Scientist: The target is the molybdopterin synthase sulfur carrier subunit from Chloroflexota: MGGIRVLDITVLYFAAYREQSGKTTEKFSLTEASILSDLIDTVLKSHPQIKCSKDRMVAAVNEEYQLHNYPLKNGDMVALIPPVSGGQINQE

The starting nanobody, numbered sequentially along its chain, is: EVQLAESGGGLVEPGGSLRLSCAASGRSISRAIMGWGRQAPGKQRELVATILLNGLTSYVDSVKGRFTISRDNAKNTVYLQMNSLKPEDTAVYYCNAQLVRRSGSIYDSWGQGTQVTVSS

All structures and binding effects here are computed, and would need experiments to confirm them.

In the first round, the binder's Asn54, in CDR2, hydrogen-bonds to the backbone of target Asp55. Does Asn54 to Asp strengthen binding?

Colleague: No, predicted binding gets weaker, and no reliable pose emerges. Asp lacks the amide's hydrogen-bond donor and may also repel target Asp55.

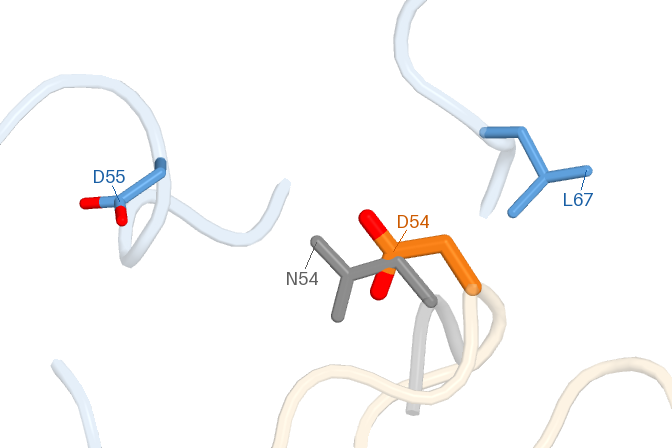
Asn54 to Asp near target Asp55 and Leu67, with the old side chain gray, the new one orange and target residues blue. The close-ups each come from a single predicted structure, whose polar contacts are dashed; the text counts only contacts that most of the models share.

Scientist: Ser58, also in CDR2, hydrogen-bonds to target Arg56. Tell me plainly whether Ser58 to Asp helps or harms.

Colleague: It helps in the prediction, and becomes the current lead. Asp only grazes target Arg56, while binder Leu47 gains contact with target Ser85. Attraction between opposite charges may contribute, though no salt bridge appears.

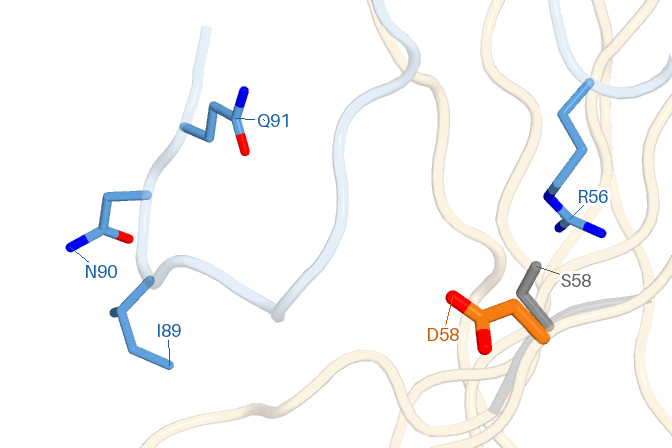
Ser58 to Asp, with target Arg56, Ile89, Asn90 and Gln91.

Scientist: Leu53 in CDR2 rests against target Tyr65, Gln66 and Leu67. Would Leu53 to Val hurt the grip?

Colleague: Yes, it is expected to weaken binding. Val loses target Gln66, although binder Leu52 picks up target Pro83. The shorter side chain probably covers this patch less well.

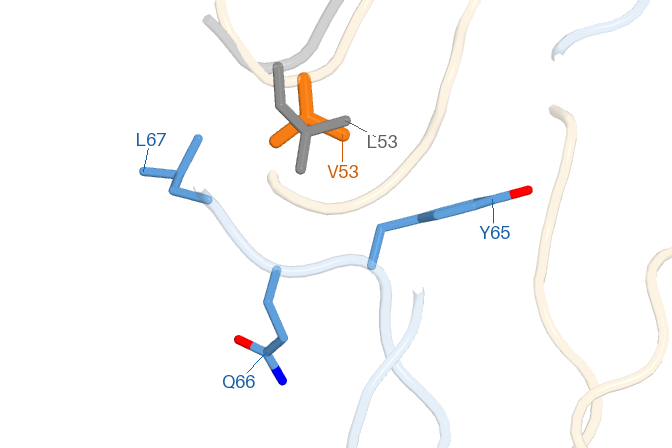
Leu53 to Val, with target Tyr65, Gln66 and Leu67.

Scientist: Back to Asn54 and its bond to the target's Asp55 backbone. After Asn54 to His, how well does the nanobody bind?

Colleague: Less well, by prediction. The bond survives, but binder Ile33 and Leu47 lose target Pro83 and Ser85, respectively. The bulkier ring may disturb how the binder sits.

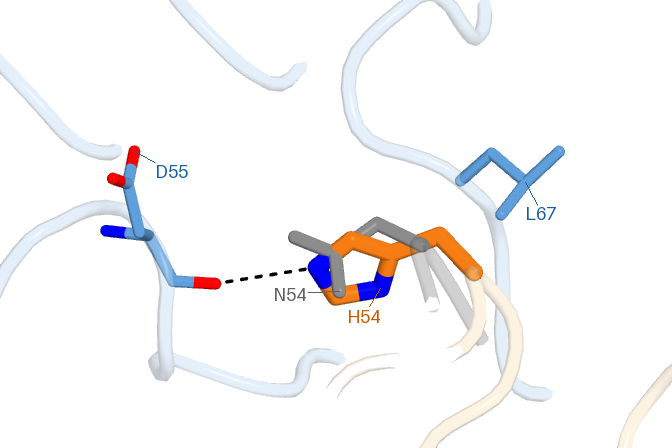
Asn54 to His, with target Asp55 and Leu67.

Scientist: Ser103 in CDR3 just brushes target Glu63. Hypothetically, would Ser103 to Asn make binding worse or better?

Colleague: Neither, as modelled. Asn makes the same marginal contact, so this side chain seems to matter little. Ser stays.

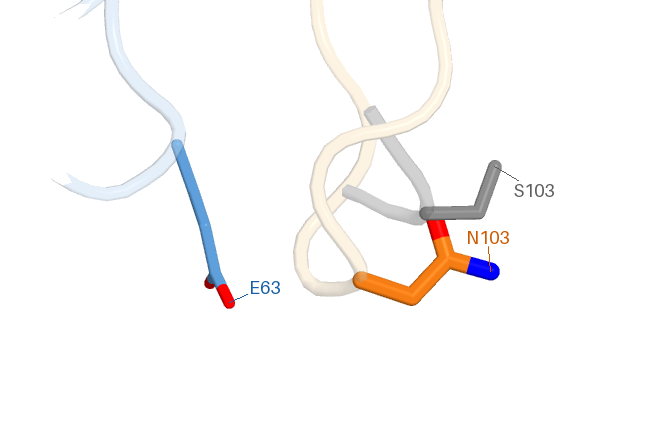
Ser103 to Asn, with target Glu63.

Scientist: Val100 in CDR3 lies against target Glu63 and Tyr65. How does Val100 to Phe look?

Colleague: Promising: predicted binding improves, and this becomes the current lead. Phe keeps both contacts and adds Ala60, Ala79 and Ile81 on the target's strands. Its ring appears to cover a hydrophobic surface beyond Val's reach.

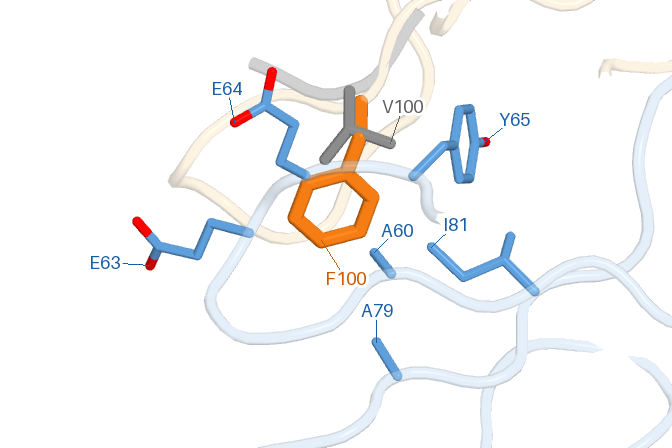
Val100 to Phe, with target Ala60, Glu63, Tyr65, Ala79 and Ile81.

Scientist: Leu56 in CDR2 leans on the target's helical Asp55 and Arg56. Does Leu56 to Lys strengthen binding?

Colleague: No, computed binding gets much weaker. Lys forms a salt bridge with target Asp55 but loses Arg56, and binder Arg31 loses target Glu64. The charge pair probably cannot repay the lost packing, especially with a positive arginine nearby.

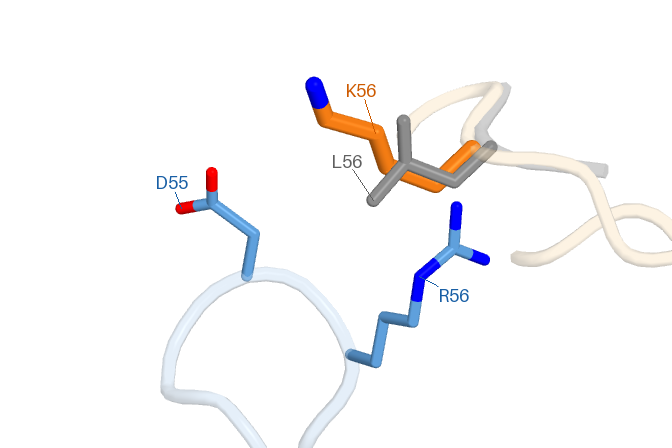
Leu56 to Lys, with target Asp55 and Arg56.

Scientist: Thr57 in CDR2 hydrogen-bonds through its backbone to target Arg56. Does Thr57 to Tyr help or harm?

Colleague: It harms predicted binding. The backbone bond remains and the ring adds no contact, so the contacts leave the drop unexplained.

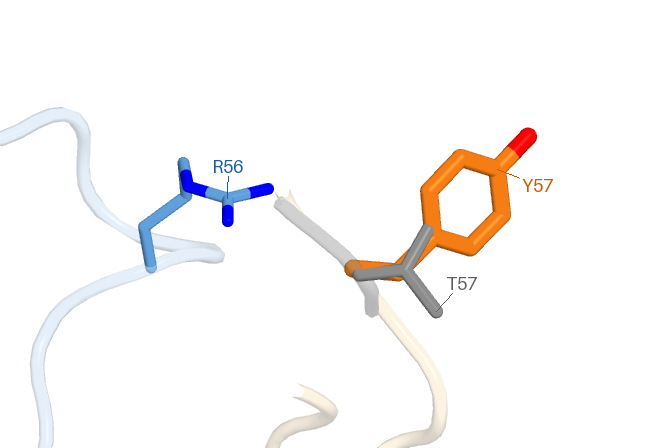
Thr57 to Tyr, with target Arg56.

Scientist: Arg101 in CDR3 has no lasting contact with the target. Would Arg101 to Gly hurt the grip?

Colleague: No, it is predicted to improve it, giving us a new current lead. Gly merely grazes target Glu63, but binder Phe100 gains target Phe14, Leu53 regains target Leu67, and Gln98 hydrogen-bonds to target Tyr65. Contacts with target Pro83, Val84 and Ile89 are lost. Glycine's flexibility may let the loop settle more snugly.

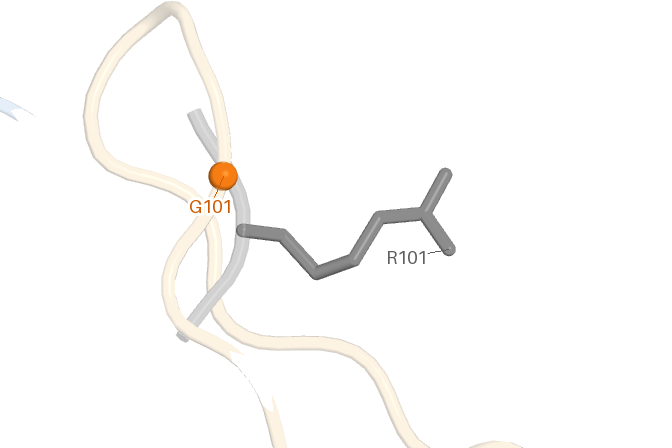
Arg101 to Gly, with no target residue near enough to draw.

Scientist: Phe100 now touches target Phe14, Ala60, Glu63, Glu64, Tyr65, Ala79 and Ile81. After Phe100 to Gln, how well does the nanobody bind?

Colleague: Less well, in the model. Gln keeps only target Ala60, Glu63 and Tyr65, and binder Gln98 loses its bond to Tyr65. Binder Arg31 gains a salt bridge with target Glu64, which apparently cannot replace the ring's hydrophobic coverage.

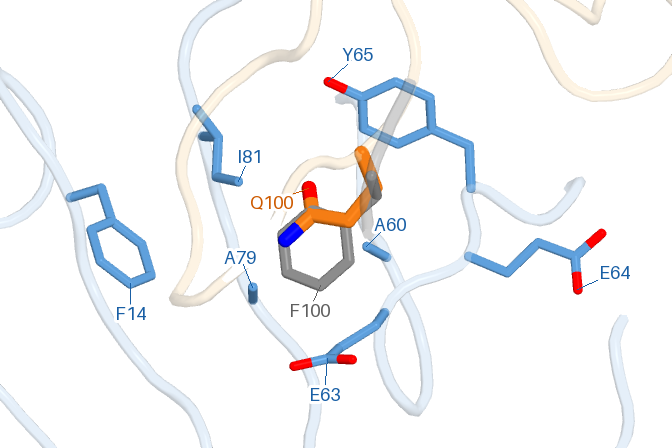
Phe100 to Gln, with target Phe14, Ala60, Tyr65, Ala79 and Ile81.

Scientist: Starting from the same Phe contacts, would Phe100 to Leu make binding worse or better?

Colleague: Far worse, by prediction. Leu touches only target Glu63, Glu64 and Tyr65, missing the strands altogether. Again the Arg31 salt bridge appears and the Gln98 bond goes. Since Leu fares even worse than Gln, reach and shape seem to matter beyond simple hydrophobicity.

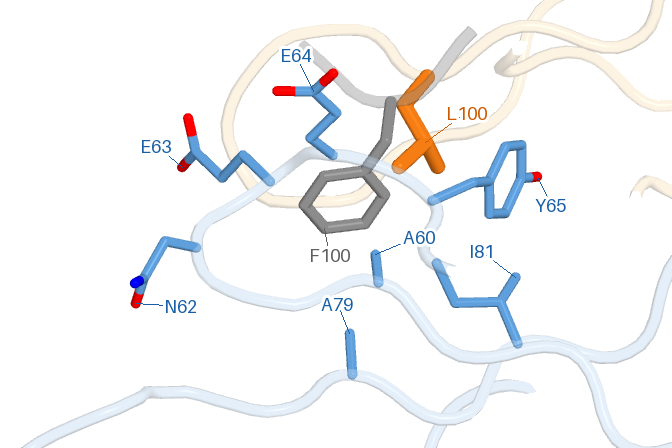
Phe100 to Leu, with target Ala60, Glu63, Glu64, Tyr65, Ala79 and Ile81.

Scientist: Ile33 in CDR1 nestles against target Val58 and Tyr65. How does Ile33 to Tyr look?

Colleague: Poor; modelled binding deteriorates sharply. The pose shifts, and Tyr trades both partners for target Val84, touching it and hydrogen-bonding to its backbone. The ring is probably too large for Ile's place.

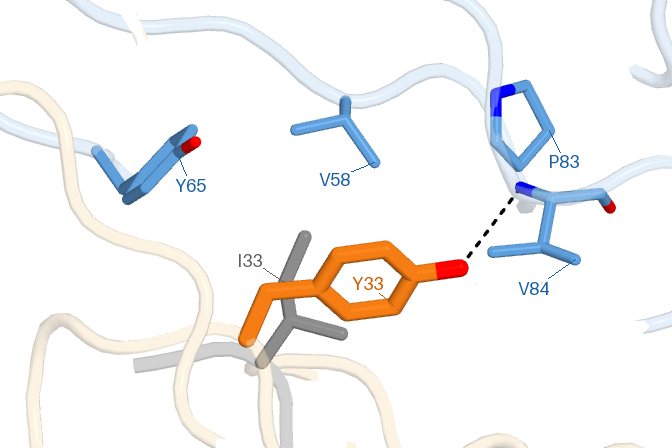
Ile33 to Tyr, with target Val58, Tyr65, Pro83 and Val84.

Scientist: Phe100 spans its broad patch, and Gly101 skims target Glu63. Does Phe100 to Ile together with Gly101 to Tyr strengthen binding?

Colleague: No, predicted binding gets much weaker. Ile retains only target Ala60, Glu63 and Tyr65, and the new Tyr finds no stable partner. Losing the Phe ring plausibly contributes, but the two effects cannot be separated.

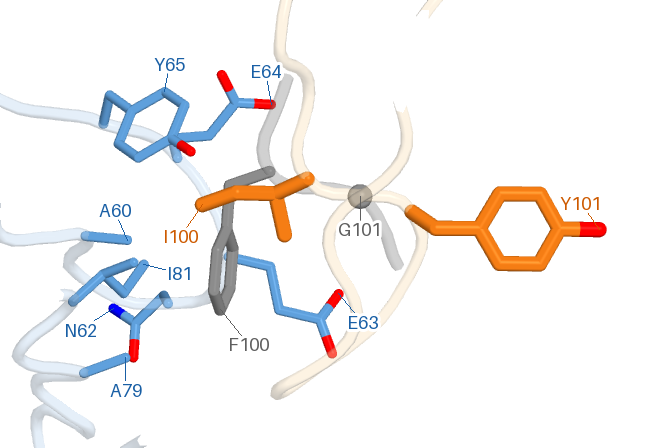
Phe100 to Ile and Gly101 to Tyr, with target Ala60, Glu63, Tyr65, Ala79 and Ile81.

Scientist: Tyr59 in CDR2 makes no consistent target contact. Does Tyr59 to Leu help or harm?

Colleague: Neither, really, in the prediction. Leu does not engage the target either, which likely explains it. Tyr stays.

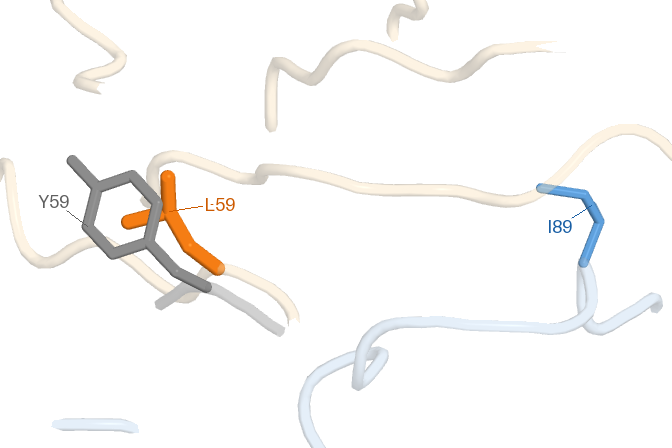
Tyr59 to Leu, with target Ile89.

Scientist: Take Asn54, bonded to the target's Asp55 backbone, and Phe100 on its patch. Would Asn54 to Gln with Phe100 to Leu hurt the grip?

Colleague: Yes, it is expected to weaken binding greatly. Gln bonds to the backbones of target Asp55 and Met57, but the pose shifts and Leu again misses the strands. The Leu substitution alone brings a large predicted loss, so Gln's own effect is unclear.

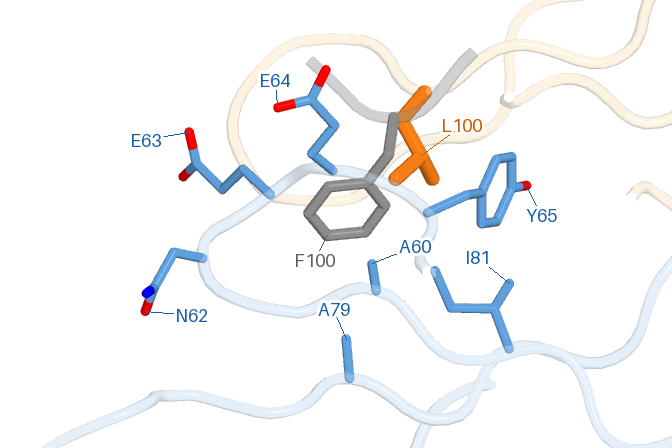
Phe100 to Leu, with target Ala60, Glu63, Glu64, Tyr65, Ala79 and Ile81.

Scientist: In CDR3, Gly104 grazes target Phe14, while Ser105 has no regular partner. After Gly104 to Asn and Ser105 to Arg, how well does the nanobody bind?

Colleague: Better, as computed, and the pair joins the current lead. Asn rests on target Leu12, while Arg makes no lasting contact. Binder Ser103 gains a backbone hydrogen bond to target Glu63 as Arg102 lets go of it. The loop may sit better, though neither substitution can be credited alone.

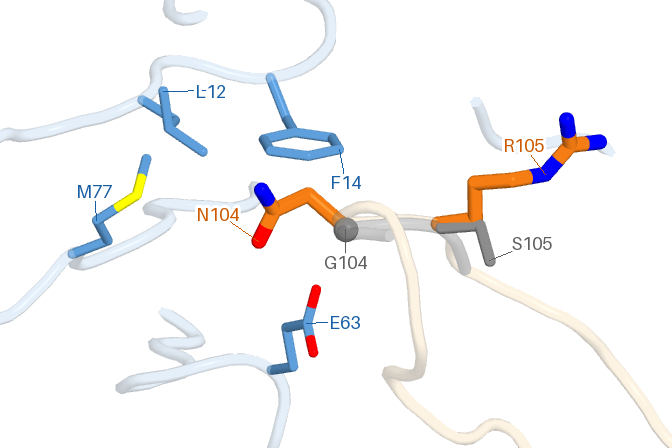
Gly104 to Asn and Ser105 to Arg, with target Leu12, Phe14, Glu63 and Met77.

Scientist: Thr50 in CDR2 lightly touches target Val84, as Gly101 does target Glu63. Would Thr50 to Val with Gly101 to Pro make binding worse or better?

Colleague: Far worse, by prediction. Val's contact stays slight, while Pro meets target Phe14, Ala60, Glu63, Tyr65 and Ile81, and binder Arg102 forms a salt bridge with Glu63. However, Phe100 loses target Phe14, Gln98 loses target Tyr65, and Arg31 loses target Glu64. Rigid proline may reshape the loop and compete with Phe100, but its effect is not isolated.

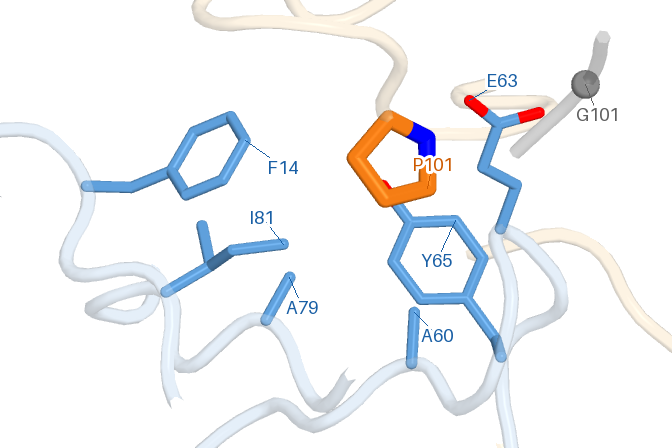
Gly101 to Pro, with the old binder laid onto the new pose, beside target Phe14, Ala60, Glu63, Tyr65 and Ile81.

Scientist: Which design comes out best?

Colleague: The one carrying Ser58 to Asp, Val100 to Phe, Arg101 to Gly, Gly104 to Asn and Ser105 to Arg. It is predicted to bind far better than the start, with a confidently modelled interface: EVQLAESGGGLVEPGGSLRLSCAASGRSISRAIMGWGRQAPGKQRELVATILLNGLTDYVDSVKGRFTISRDNAKNTVYLQMNSLKPEDTAVYYCNAQLFGRSNRIYDSWGQGTQVTVSS

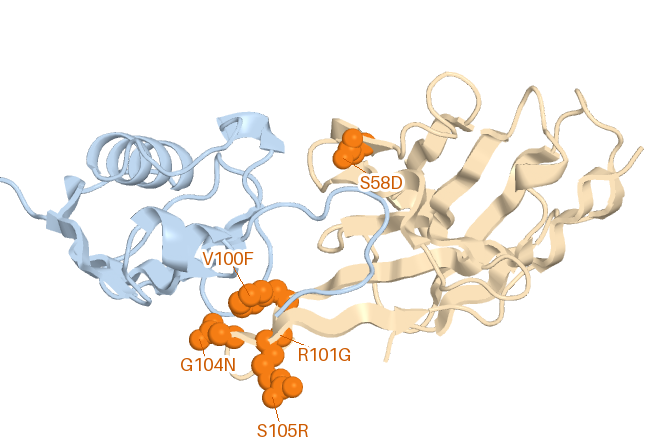
The final complex, with the target pale blue, the binder pale orange and side chains that differ from the start as orange spheres.

Scientist: So what does this target want from a binder?

Colleague: The predictions favor an aromatic ring at binder position 100, reaching from target Tyr65 across Phe14, Ala60, Ala79 and Ile81. They favor flexible Gly over Arg beside it, and the Asn104 and Arg105 pair further along. Target Tyr65 also gathers the binder's compact, hydrophobic Ile33, longer Leu53 and hydrogen-bonding Gln98. At target Asp55 and Arg56, the preferred binder residues are Asn54 for its small amide, Leu56 for packing, Thr57 with its backbone bond, and acidic Asp58.

They disfavor giving up the ring at 100, shortening Leu53, putting charges at 54 or 56, and placing rings at 33, 54 or 57. A new salt bridge or hydrogen bond is no assurance of better predicted binding when it costs existing packing.